# Side-chain swaps in a nanobody against a bacterial GAF domain protein

Our starting design was a nanobody, modelled against a GAF domain-containing protein from bacteria.

The target sequence, possibly one domain of the full protein: MVKRYQDLLEIARLVSWCMNRDHLIKTCLDHINQRLGKRARYLLMEGDELKLHCWVGRYECPIEQVPVHKESIVWRIVEKGEPLNLTDPIEGYQHTLAEGVKIKSIIPLRYVDSLTQEEIRVGALIVDSGKQGVPISAEDFEYLKVIGELIGAAVGKAELSEQLIESYRKKEAMVKQTTDAFRNRITIIGTISRRIVRLAKDPALVQDAEILHQEIELLESHLERFEKYREI

The starting nanobody: QVQLVESGGGLVQAGGTLKLSCAASGSTSGLNVYAWYRQAPGKQRELVASILIGFPPYYADSVKGRFTISKDNAENTLYLRMNSLKPEDTAVYYCKARSVFSSDSEAYWGQGTQVTVSS

Backbone model:
């Protein structure tokens, strides 16, 4: 109990200042293996598929090649969003999961999008004892649910950060494209106005071209201030 | 609490058809695993067919192609349609229901209904 609290405190601190989601997830899996002596797998939702992202413990098959079908209990639990501790095989149900292990805990991983208030499903944590099929105790299952919430929080934080960075990059690119286009137009107009001043013999035309050139310089100044304000 | 009540058993000639019903009443909203078991005299209770809501049904090899399990959610009733009955199908048939989120020991069972197939 005390060591589990210390583990949870370490994980919570990593969520608070961890810059690497994958490191936090691997640390969570290591704690599960060390404290419970269980195997653990993290499945990541990528589009419409659940894929193995990382794991701990010994497997006799190439675990990274085992698919998760939409007809599996794992998929149903991810859709339902409710953790399941299977202590008995489901009546007649056939699992297609690794090594045929039927006794396991399935923890759906999720976070709440702060902008939409929608629950976003990001994957699942699967924990088992291997082929021996020893059930996960109710106490261990509660510990796993807390770890699942912490993983979900870490993924949500990482996703928000990536979205903010991408939004910023898109806005900067659009401003640069727009100001470059305007600058190109101003350069052409300025070149023509300077040619008119040099070649024109009519004093009124020269005066008009000088006024045009002054307006172009003001426009260039406005574009410079616009770029500077957004960069500050 | 949940109550399960089976009906539809009886005596039928080999090759005949029966339809068993299991009416569920009470606090049934969380139940999503439904099964038919049978127990012949002197034998252990065996799984015949099952449904996990949202998944294809399971059938024991001995009844595949002859038996059909279904659930009517509006009537809250589990069915077992038994075609091409054989004397080997003679048994007491039991209905079972539970939540996949609960342990098997918390499952609800009916009292059973006798099916007898004469040669």
């Amino acid at each position: 109990m005390v060591k589990r609290y210390q583990d949870l405190l370490e994980i919570a601190r990593l969520v608070s200042w961890c810059m690497n989601r994958d490191h936090l997830i691997k640390t969570c899996l290591d704690h599960i293996n060390q404290r419970l002596g269980k195997r653990a797998r993290y499945l990541l939702m990528e589009g419409d598929e659940l894929k193995l992202h990382c794991w701990v413990g010994r497997y006799e098959c190439p675990i990274e090649q085992v698919p998760v079908h939409k007809e599996s209990i794992v998929w149903r639990i991810v859709e339902k969003g409710e953790p399941l501790n299977l202590t008995d095989p489901i009546e007649g149900y056939q699992h297609t999961l690794a090594e045929g292990v039927k006794i396991k805990s399935i923890i759906p991983l999720r976070y709440v999008d702060s902008l939409t208030q929608e629950e976003i499903r990001v994957g699942a944590l699967i924990v088992d004892s291997g082929k021996q099929g020893v059930p996960i105790s109710a106490e261990d299952f509660e510990y796993l649910k807390v770890i699942g919430e912490l993983i979900g929080a870490a993924v949500g934080k990482a996703e928000l950060s990536e979205q903010l960075i991408e939004s910023y990059r898109k806005k900067e690119a659009m401003v640069k494209q727009t100001t470059d286009a305007f600058r190109n137009r101003i350069t052409i107009i300025g070149t023509i106005s300077r040619r008119i001043v040099r070649l024109a013999k009519d004093p009124a035309l020269v005066q008009d071209a000088e006024i045009l050139h002054q307006e172009i310089e003001l426009l260039e100044s406005h574009l410079e201030r616009f770029e500077k304000y957004r960069e500050i | 609490q949940v109550q399960l009540v089976e009906s539809g058993g009886g005596l039928v000639q080999a090759g005949g058809t029966l339809k068993l019903s299991c009416a569920a009443s009470g606090s049934t909203s969380g139940l999503n695993v439904y099964a038919w078991y049978r127990q012949a005299p002197g034998k252990q209770r065996e799984l015949v067919a099952s449904i996990l809501i949202g998944f294809p049904p399971y059938y024991a090899d001995s009844v595949k192609g002859r038996f059909t399990i279904s659930k009517d959610n509006a009537e809250n009733t589990l069915y077992l349609r038994m075609n091409s009955l054989k004397p080997e199908d003679t048994a007491v048939y039991y209905c079972k229901a539970r939540s996949v989120f609960s342990s098997d020991s918390e499952a609800y069972w009916g009292q059973g209904t006798q099916v007898t197939v004469s040669s």

Residues are numbered sequentially along each chain, without an antibody scheme. However plausible they seem, the structures and binding effects here were all computed, and none was measured.

The nanobody sat over the target loop running from Thr87 to Tyr93. The target's Glu91 formed salt bridges with the binder's Lys96 and Arg98 and lay against its Val33, Leu47 and Ser50. From CDR2, Leu52 rested on the target's Ile90 and Tyr93, while Phe55 reached the helix carrying Arg76. From CDR3, Val100 and Phe101 covered the target's Leu84. This design was the first lead.

1. The first variant put tryptophan in place of Phe55 and asparagine in place of Tyr58. Phe55 had touched the target's Glu71, Ser72, Arg76 and Tyr93, and Tyr58 its Gly92. Predicted binding was reduced, so the starting design stayed. No reliable pose emerged, which left the cause open, though the larger indole ring may have fitted poorly beside the helix.

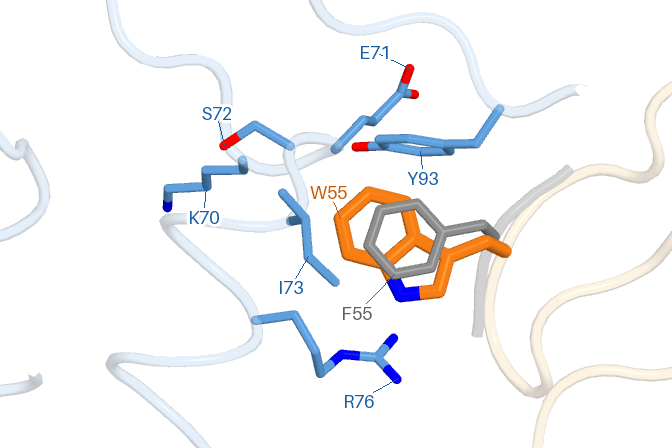
Tryptophan (orange) in place of Phe55 (gray), laid onto the earlier pose, with target residues including Glu71, Ser72, Arg76 and Tyr93 in blue. Only one of the repeated predictions is pictured each time, with dashes for its possible hydrogen bonds; the discussion ignores those that don't recur across predictions.

2. Next came proline in place of Tyr58, threonine in place of Phe101 and histidine in place of Ser105. Tyr58 had rested on the target's Gly92, and Phe101 on its Ile77, Lys80, Glu82 and Leu84; Ser105 had no lasting partner. Predicted binding improved, and this became the current lead. The pose shifted: Pro58 lay against the target's Gly92 and Tyr93, the Thr101 backbone hydrogen-bonded to its Thr87, and His105 stayed free. The binder's Leu52 and Pro56 gained backbone hydrogen bonds to target Tyr93, while Phe55 exchanged the target's Glu71 and Ser72 for Lys80. Shedding two bulky rings may have let the backbone settle closer.

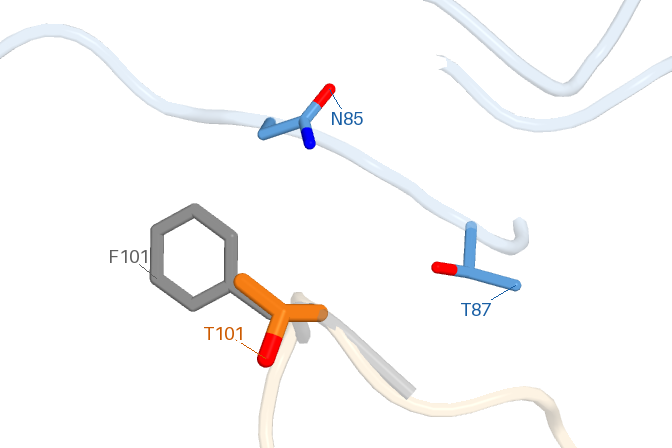
Threonine in place of Phe101 beside the target's Asn85 and Thr87, with the old binder laid onto the new pose.

3. Within CDR2, arginine went in place of Ser50, valine in place of Leu52 and aspartate in place of Gly54. Ser50 had hydrogen-bonded to the backbone of target Glu91, Leu52 had covered the target's Ile90 and Tyr93, and the Gly54 backbone had bonded to its Lys80. The swaps were predicted to diminish binding sharply and were dropped. The complex could not be modelled with confidence; perhaps a long arginine found no room where serine had fitted.

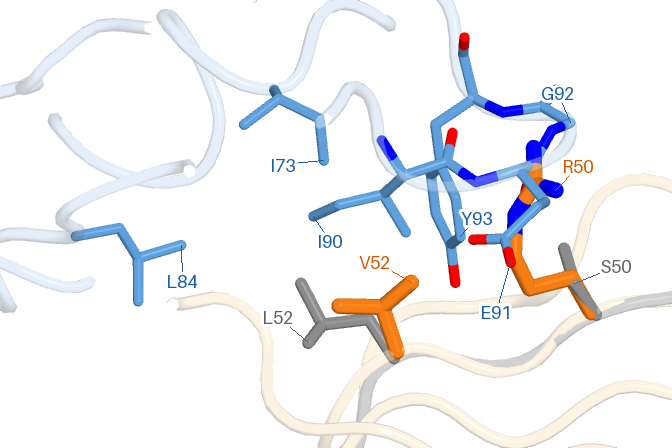
Valine in place of Leu52 and arginine in place of Ser50, laid onto the earlier pose near the target's Ile90, Glu91 and Tyr93.

4. This variant had leucine in place of Ser50 and methionine in place of Val100. Ser50 had held the target's Glu91, while Val100 had touched its Ile90 and paired backbone to backbone with its Thr87. Predicted binding was greatly reduced, and the current lead stood. There was no dependable pose, but leucine lacks serine's hydrogen-bonding hydroxyl, and either larger side chain could have crowded the loop.

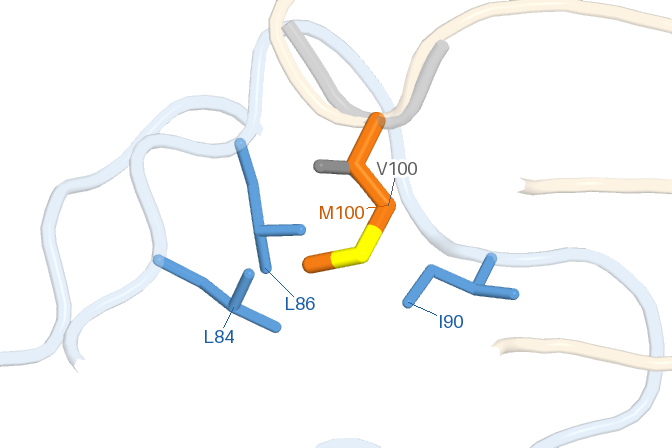
Methionine in place of Val100, laid onto the earlier pose near the target's Leu84, Leu86 and Ile90.

5. Then came tyrosine in place of Val33, tyrosine in place of Ile51 and glutamine in place of Arg98. Val33 had touched the target's Ile90, and Ile51 had grazed its Tyr93. Arg98 had made a salt bridge to target Glu91 and a hydrogen bond to the backbone of target Pro89. These swaps were predicted to boost binding, and all three were carried forward. Tyr33 covered the target's Ile90 and Tyr93 and bonded to its Glu91 backbone, whereas Tyr51 and Gln98 made only glancing contact. Glu91 lost both salt bridges but gained a hydrogen bond from the binder's framework Tyr37. Closer packing and neutral hydrogen bonds plausibly outweighed the charge pairs, which are costly to strip of water.

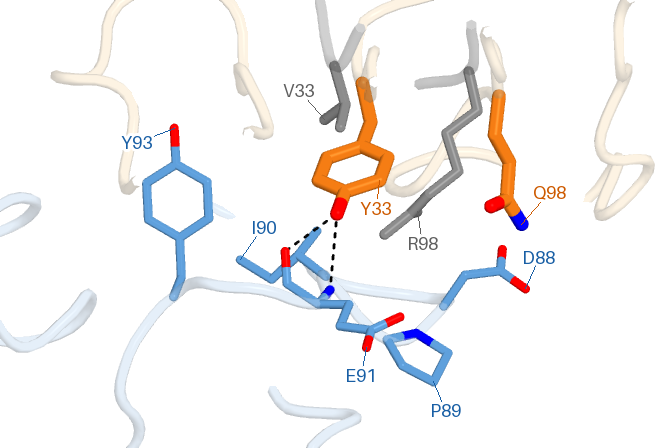
Tyrosine in place of Val33 and glutamine in place of Arg98, with the target's Asp88, Pro89, Ile90, Glu91 and Tyr93.

6. Here alanine stood in place of Tyr33, tyrosine in place of Pro58 and glycine in place of His105. Tyr33 had engaged the target's Ile90, Glu91 and Tyr93, and Pro58 its Gly92 and Tyr93. His105 had by now settled against the target's Thr87 and Asp88, hydrogen-bonding to the latter. Predicted binding was much reduced, and nothing was kept. No convincing pose remained, possibly because three holds on one loop were disturbed together.

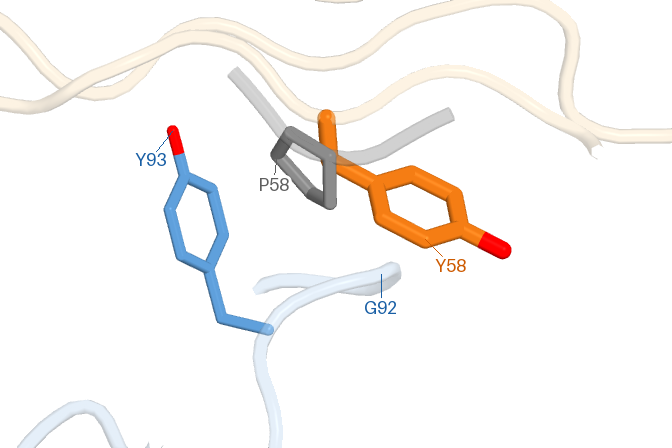
Tyrosine in place of Pro58, beside the target's Gly92 and Tyr93.

7. Another variant carried alanine in place of Pro58 and methionine in place of Ser99. The proline had lain on the target's Gly92 and Tyr93, and the serine had only brushed its Asp88. The pair was predicted to diminish binding substantially, leaving the current lead in place. The binder's position became uncertain. Alanine may have loosened CDR2, or methionine may have disturbed CDR3.

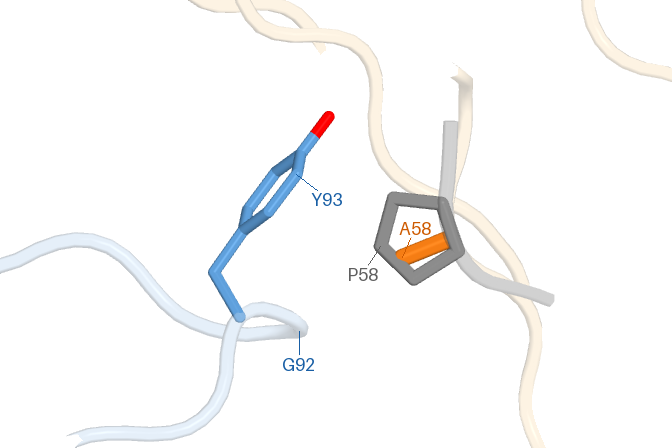
Alanine in place of Pro58, beside the target's Gly92 and Tyr93.

8. Leucine in place of Pro56 came with phenylalanine in place of Ser102. Pro56 had leaned on the target's Arg76 and made a backbone hydrogen bond to its Tyr93; Ser102 had made one to its Thr87. Predicted binding was greatly reduced, and the variant was set aside. Yet both new residues kept those same contacts, so the contacts did not explain the loss.

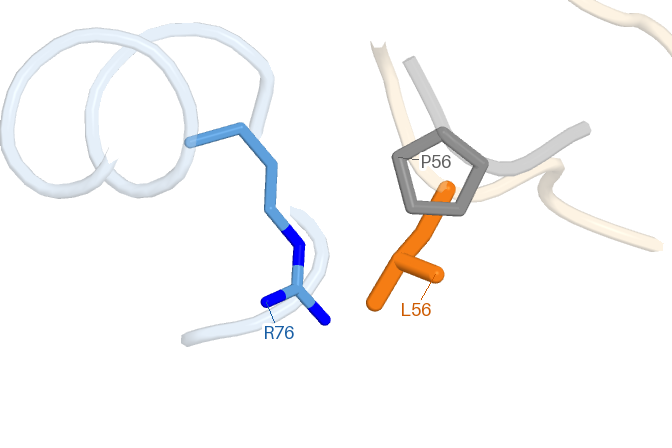
Leucine in place of Pro56, beside the target's Arg76.

9. The next swaps were phenylalanine in place of Leu52 and lysine in place of Thr101. Leu52 had nestled against the target's Ile90 and Tyr93, and the Thr101 backbone had bonded to its Thr87. A large reduction in predicted binding followed, and the current lead stayed. With no trustworthy pose, I could only suspect that the ring was too bulky, or that lysine was unwelcome near the target's Lys80.

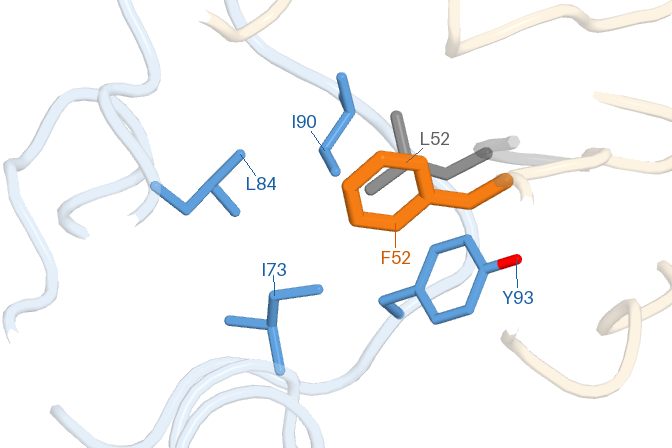
Phenylalanine in place of Leu52, among the target's Ile73, Leu84, Ile90 and Tyr93.

10. CDR2 then received asparagine in place of Ser50, asparagine in place of Tyr51 and serine in place of Gly54. Ser50 had bonded to the target's Glu91 backbone, Tyr51 had skimmed its Tyr93, and Gly54 had bonded to its Lys80. Predicted binding was sharply reduced, so these were discarded. No clear pose was found. Asparagine can form hydrogen bonds, which hinted that size also mattered at position 50, although the other swaps could have been responsible.

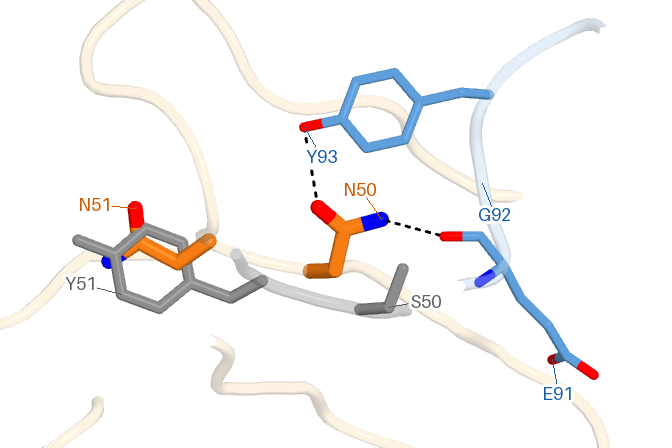
Asparagines in place of Ser50 and Tyr51, near the target's Glu91, Gly92 and Tyr93.

11. This variant combined alanine in place of Tyr33, glutamine in place of Leu52 and glutamate in place of Ser99. The first two had shared the target's Ile90 and Tyr93, and Ser99 had lightly touched its Asp88. The combination was predicted to diminish binding severely and went no further. It gave no reliable pose. The likely costs were lost hydrophobic cover and a negative charge beside an acidic loop.

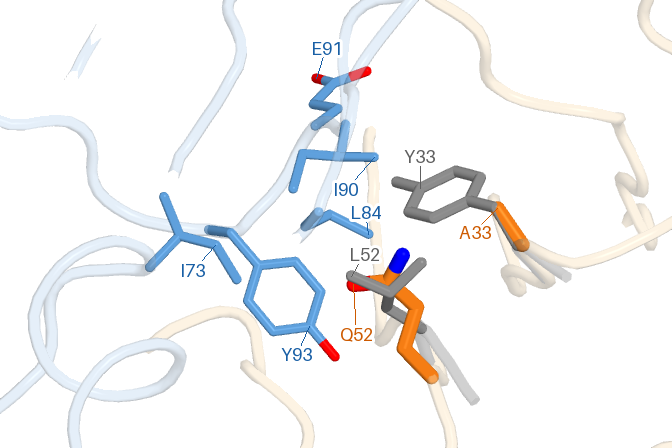
Glutamine in place of Leu52 and alanine in place of Tyr33, laid onto the earlier pose near the target's Ile90, Glu91 and Tyr93.

12. Next were glutamine in place of Ile53, tryptophan in place of Pro56 and serine in place of Val100. Ile53 had grazed the target's Lys80, and Pro56 had met its Arg76 and Tyr93. Val100 had paired with the backbone of target Thr87 and Asp88 and rested against Asp88 and Ile90. Predicted binding was strongly reduced, and the current lead held. The pose was unresolved, but serine may have given up useful nonpolar contact, and tryptophan may have reshaped the CDR2 turn.

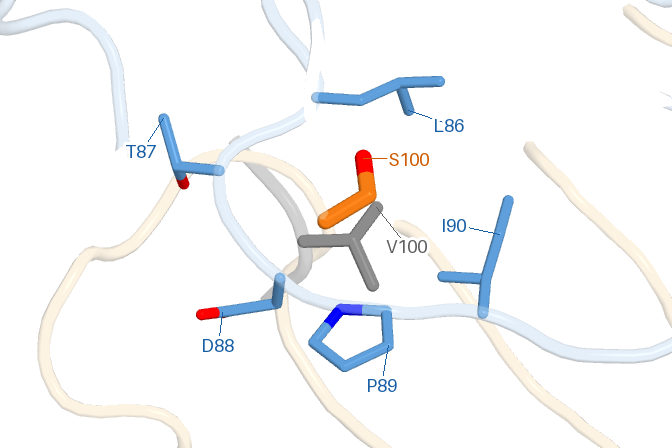
Serine in place of Val100, along the target's Leu86 through Ile90.

13. Isoleucine went in place of Leu52, and asparagine in place of Ser102. Leu52 had contacted the target's Ile90 and Tyr93, and the Ser102 backbone its Thr87. These swaps were predicted to diminish binding greatly, and neither was retained. The binder could not be placed reliably. Isoleucine matches leucine in size but branches nearer the backbone, so shape may have mattered, unless the asparagine was at fault.

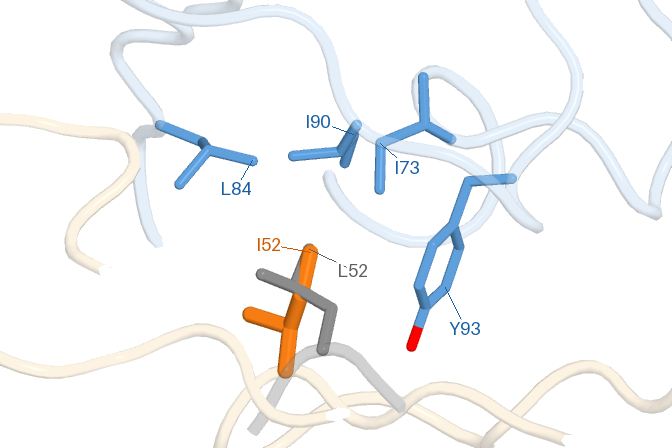
Isoleucine in place of Leu52, among the target's Ile73, Leu84, Ile90 and Tyr93.

14. Then came phenylalanine in place of Tyr33, histidine in place of Tyr51 and phenylalanine in place of Ser99. Tyr33 had covered the target's Ile90 and Tyr93 and bonded to its Glu91 backbone; the other two had scarcely reached the target. Predicted binding was heavily reduced, and the current lead remained. No credible pose emerged. The missing hydroxyl at position 33 was one candidate cause, and added bulk at position 99 another.

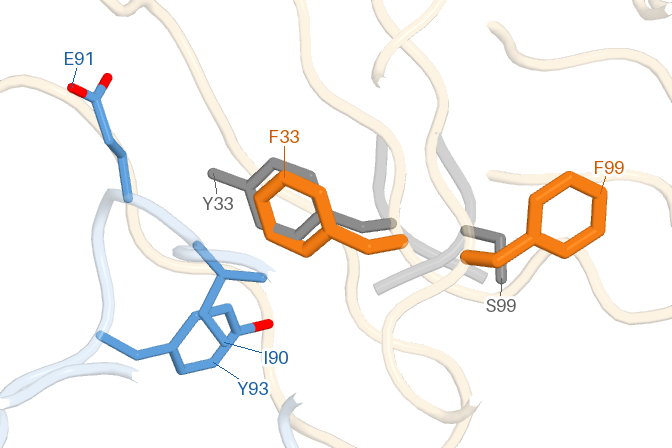
Phenylalanines in place of Tyr33 and Ser99, with the target's Ile90, Glu91 and Tyr93.

15. This variant put tyrosine in place of Phe55 and arginine in place of Glu106. Phe55 had lain against the target's Ile73, Arg76, Ile77, Lys80 and Tyr93, while Glu106 had no steady partner. Predicted binding was improved, and both swaps were kept. Tyr55 retained the four helix contacts but left target Tyr93, and Thr101 picked up target Leu84. Arg106 made no lasting contact. These small changes did not clearly explain the gain, though a more positive CDR3 may have suited the acidic loop from a distance.

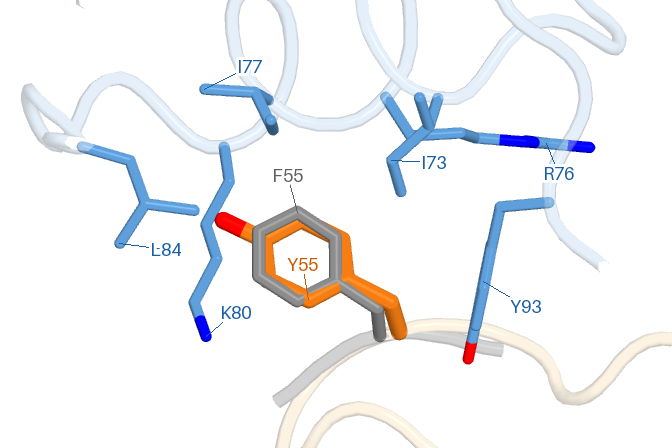
Tyrosine in place of Phe55, with target residues including Ile73, Arg76, Ile77 and Lys80.

That last variant was the best overall, with predicted binding greatly improved over the start and a confidently modelled interface. It carried Tyr33, Tyr51, Tyr55, Pro58, Gln98, Thr101, His105 and Arg106.

Its sequence: QVQLVESGGGLVQAGGTLKLSCAASGSTSGLNYYAWYRQAPGKQRELVASYLIGYPPPYADSVKGRFTISKDNAENTLYLRMNSLKPEDTAVYYCKAQSVTSSDHRAYWGQGTQVTVSS

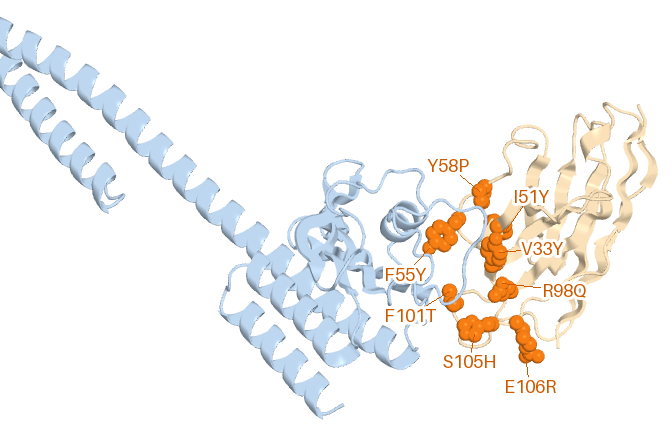
The whole final complex, with the target pale blue, the binder pale orange and side chains that differ from the start as orange spheres.

So what did this target want? Swaps always came in groups, so each lesson about a single position is an inference. The predictions favored a close fit around the target loop from Thr87 to Tyr93. Tyrosine at binder position 33 and leucine at 52 covered the target's Ile90 and Tyr93. A small serine at 50, together with Tyr33 and Tyr37, gave target Glu91 neutral hydrogen bonds, with Leu47 alongside and no salt bridge required.

In CDR2, they favored glycine at 54, prolines at 56 and 58, and a single aromatic ring at 55 against the target helix. In CDR3, they favored valine at 100 and compact residues at 99, 101 and 102, keeping the backbone close to target Thr87, with polar Gln98 and His105 bonding to target Asp88.

The predictions argued against enlarging binder positions 50, 99 or 102, removing either proline, or exchanging Tyr33, Leu52 or Val100. Even close chemical relatives at 33 and 52 appeared only in variants predicted to bind far more weakly.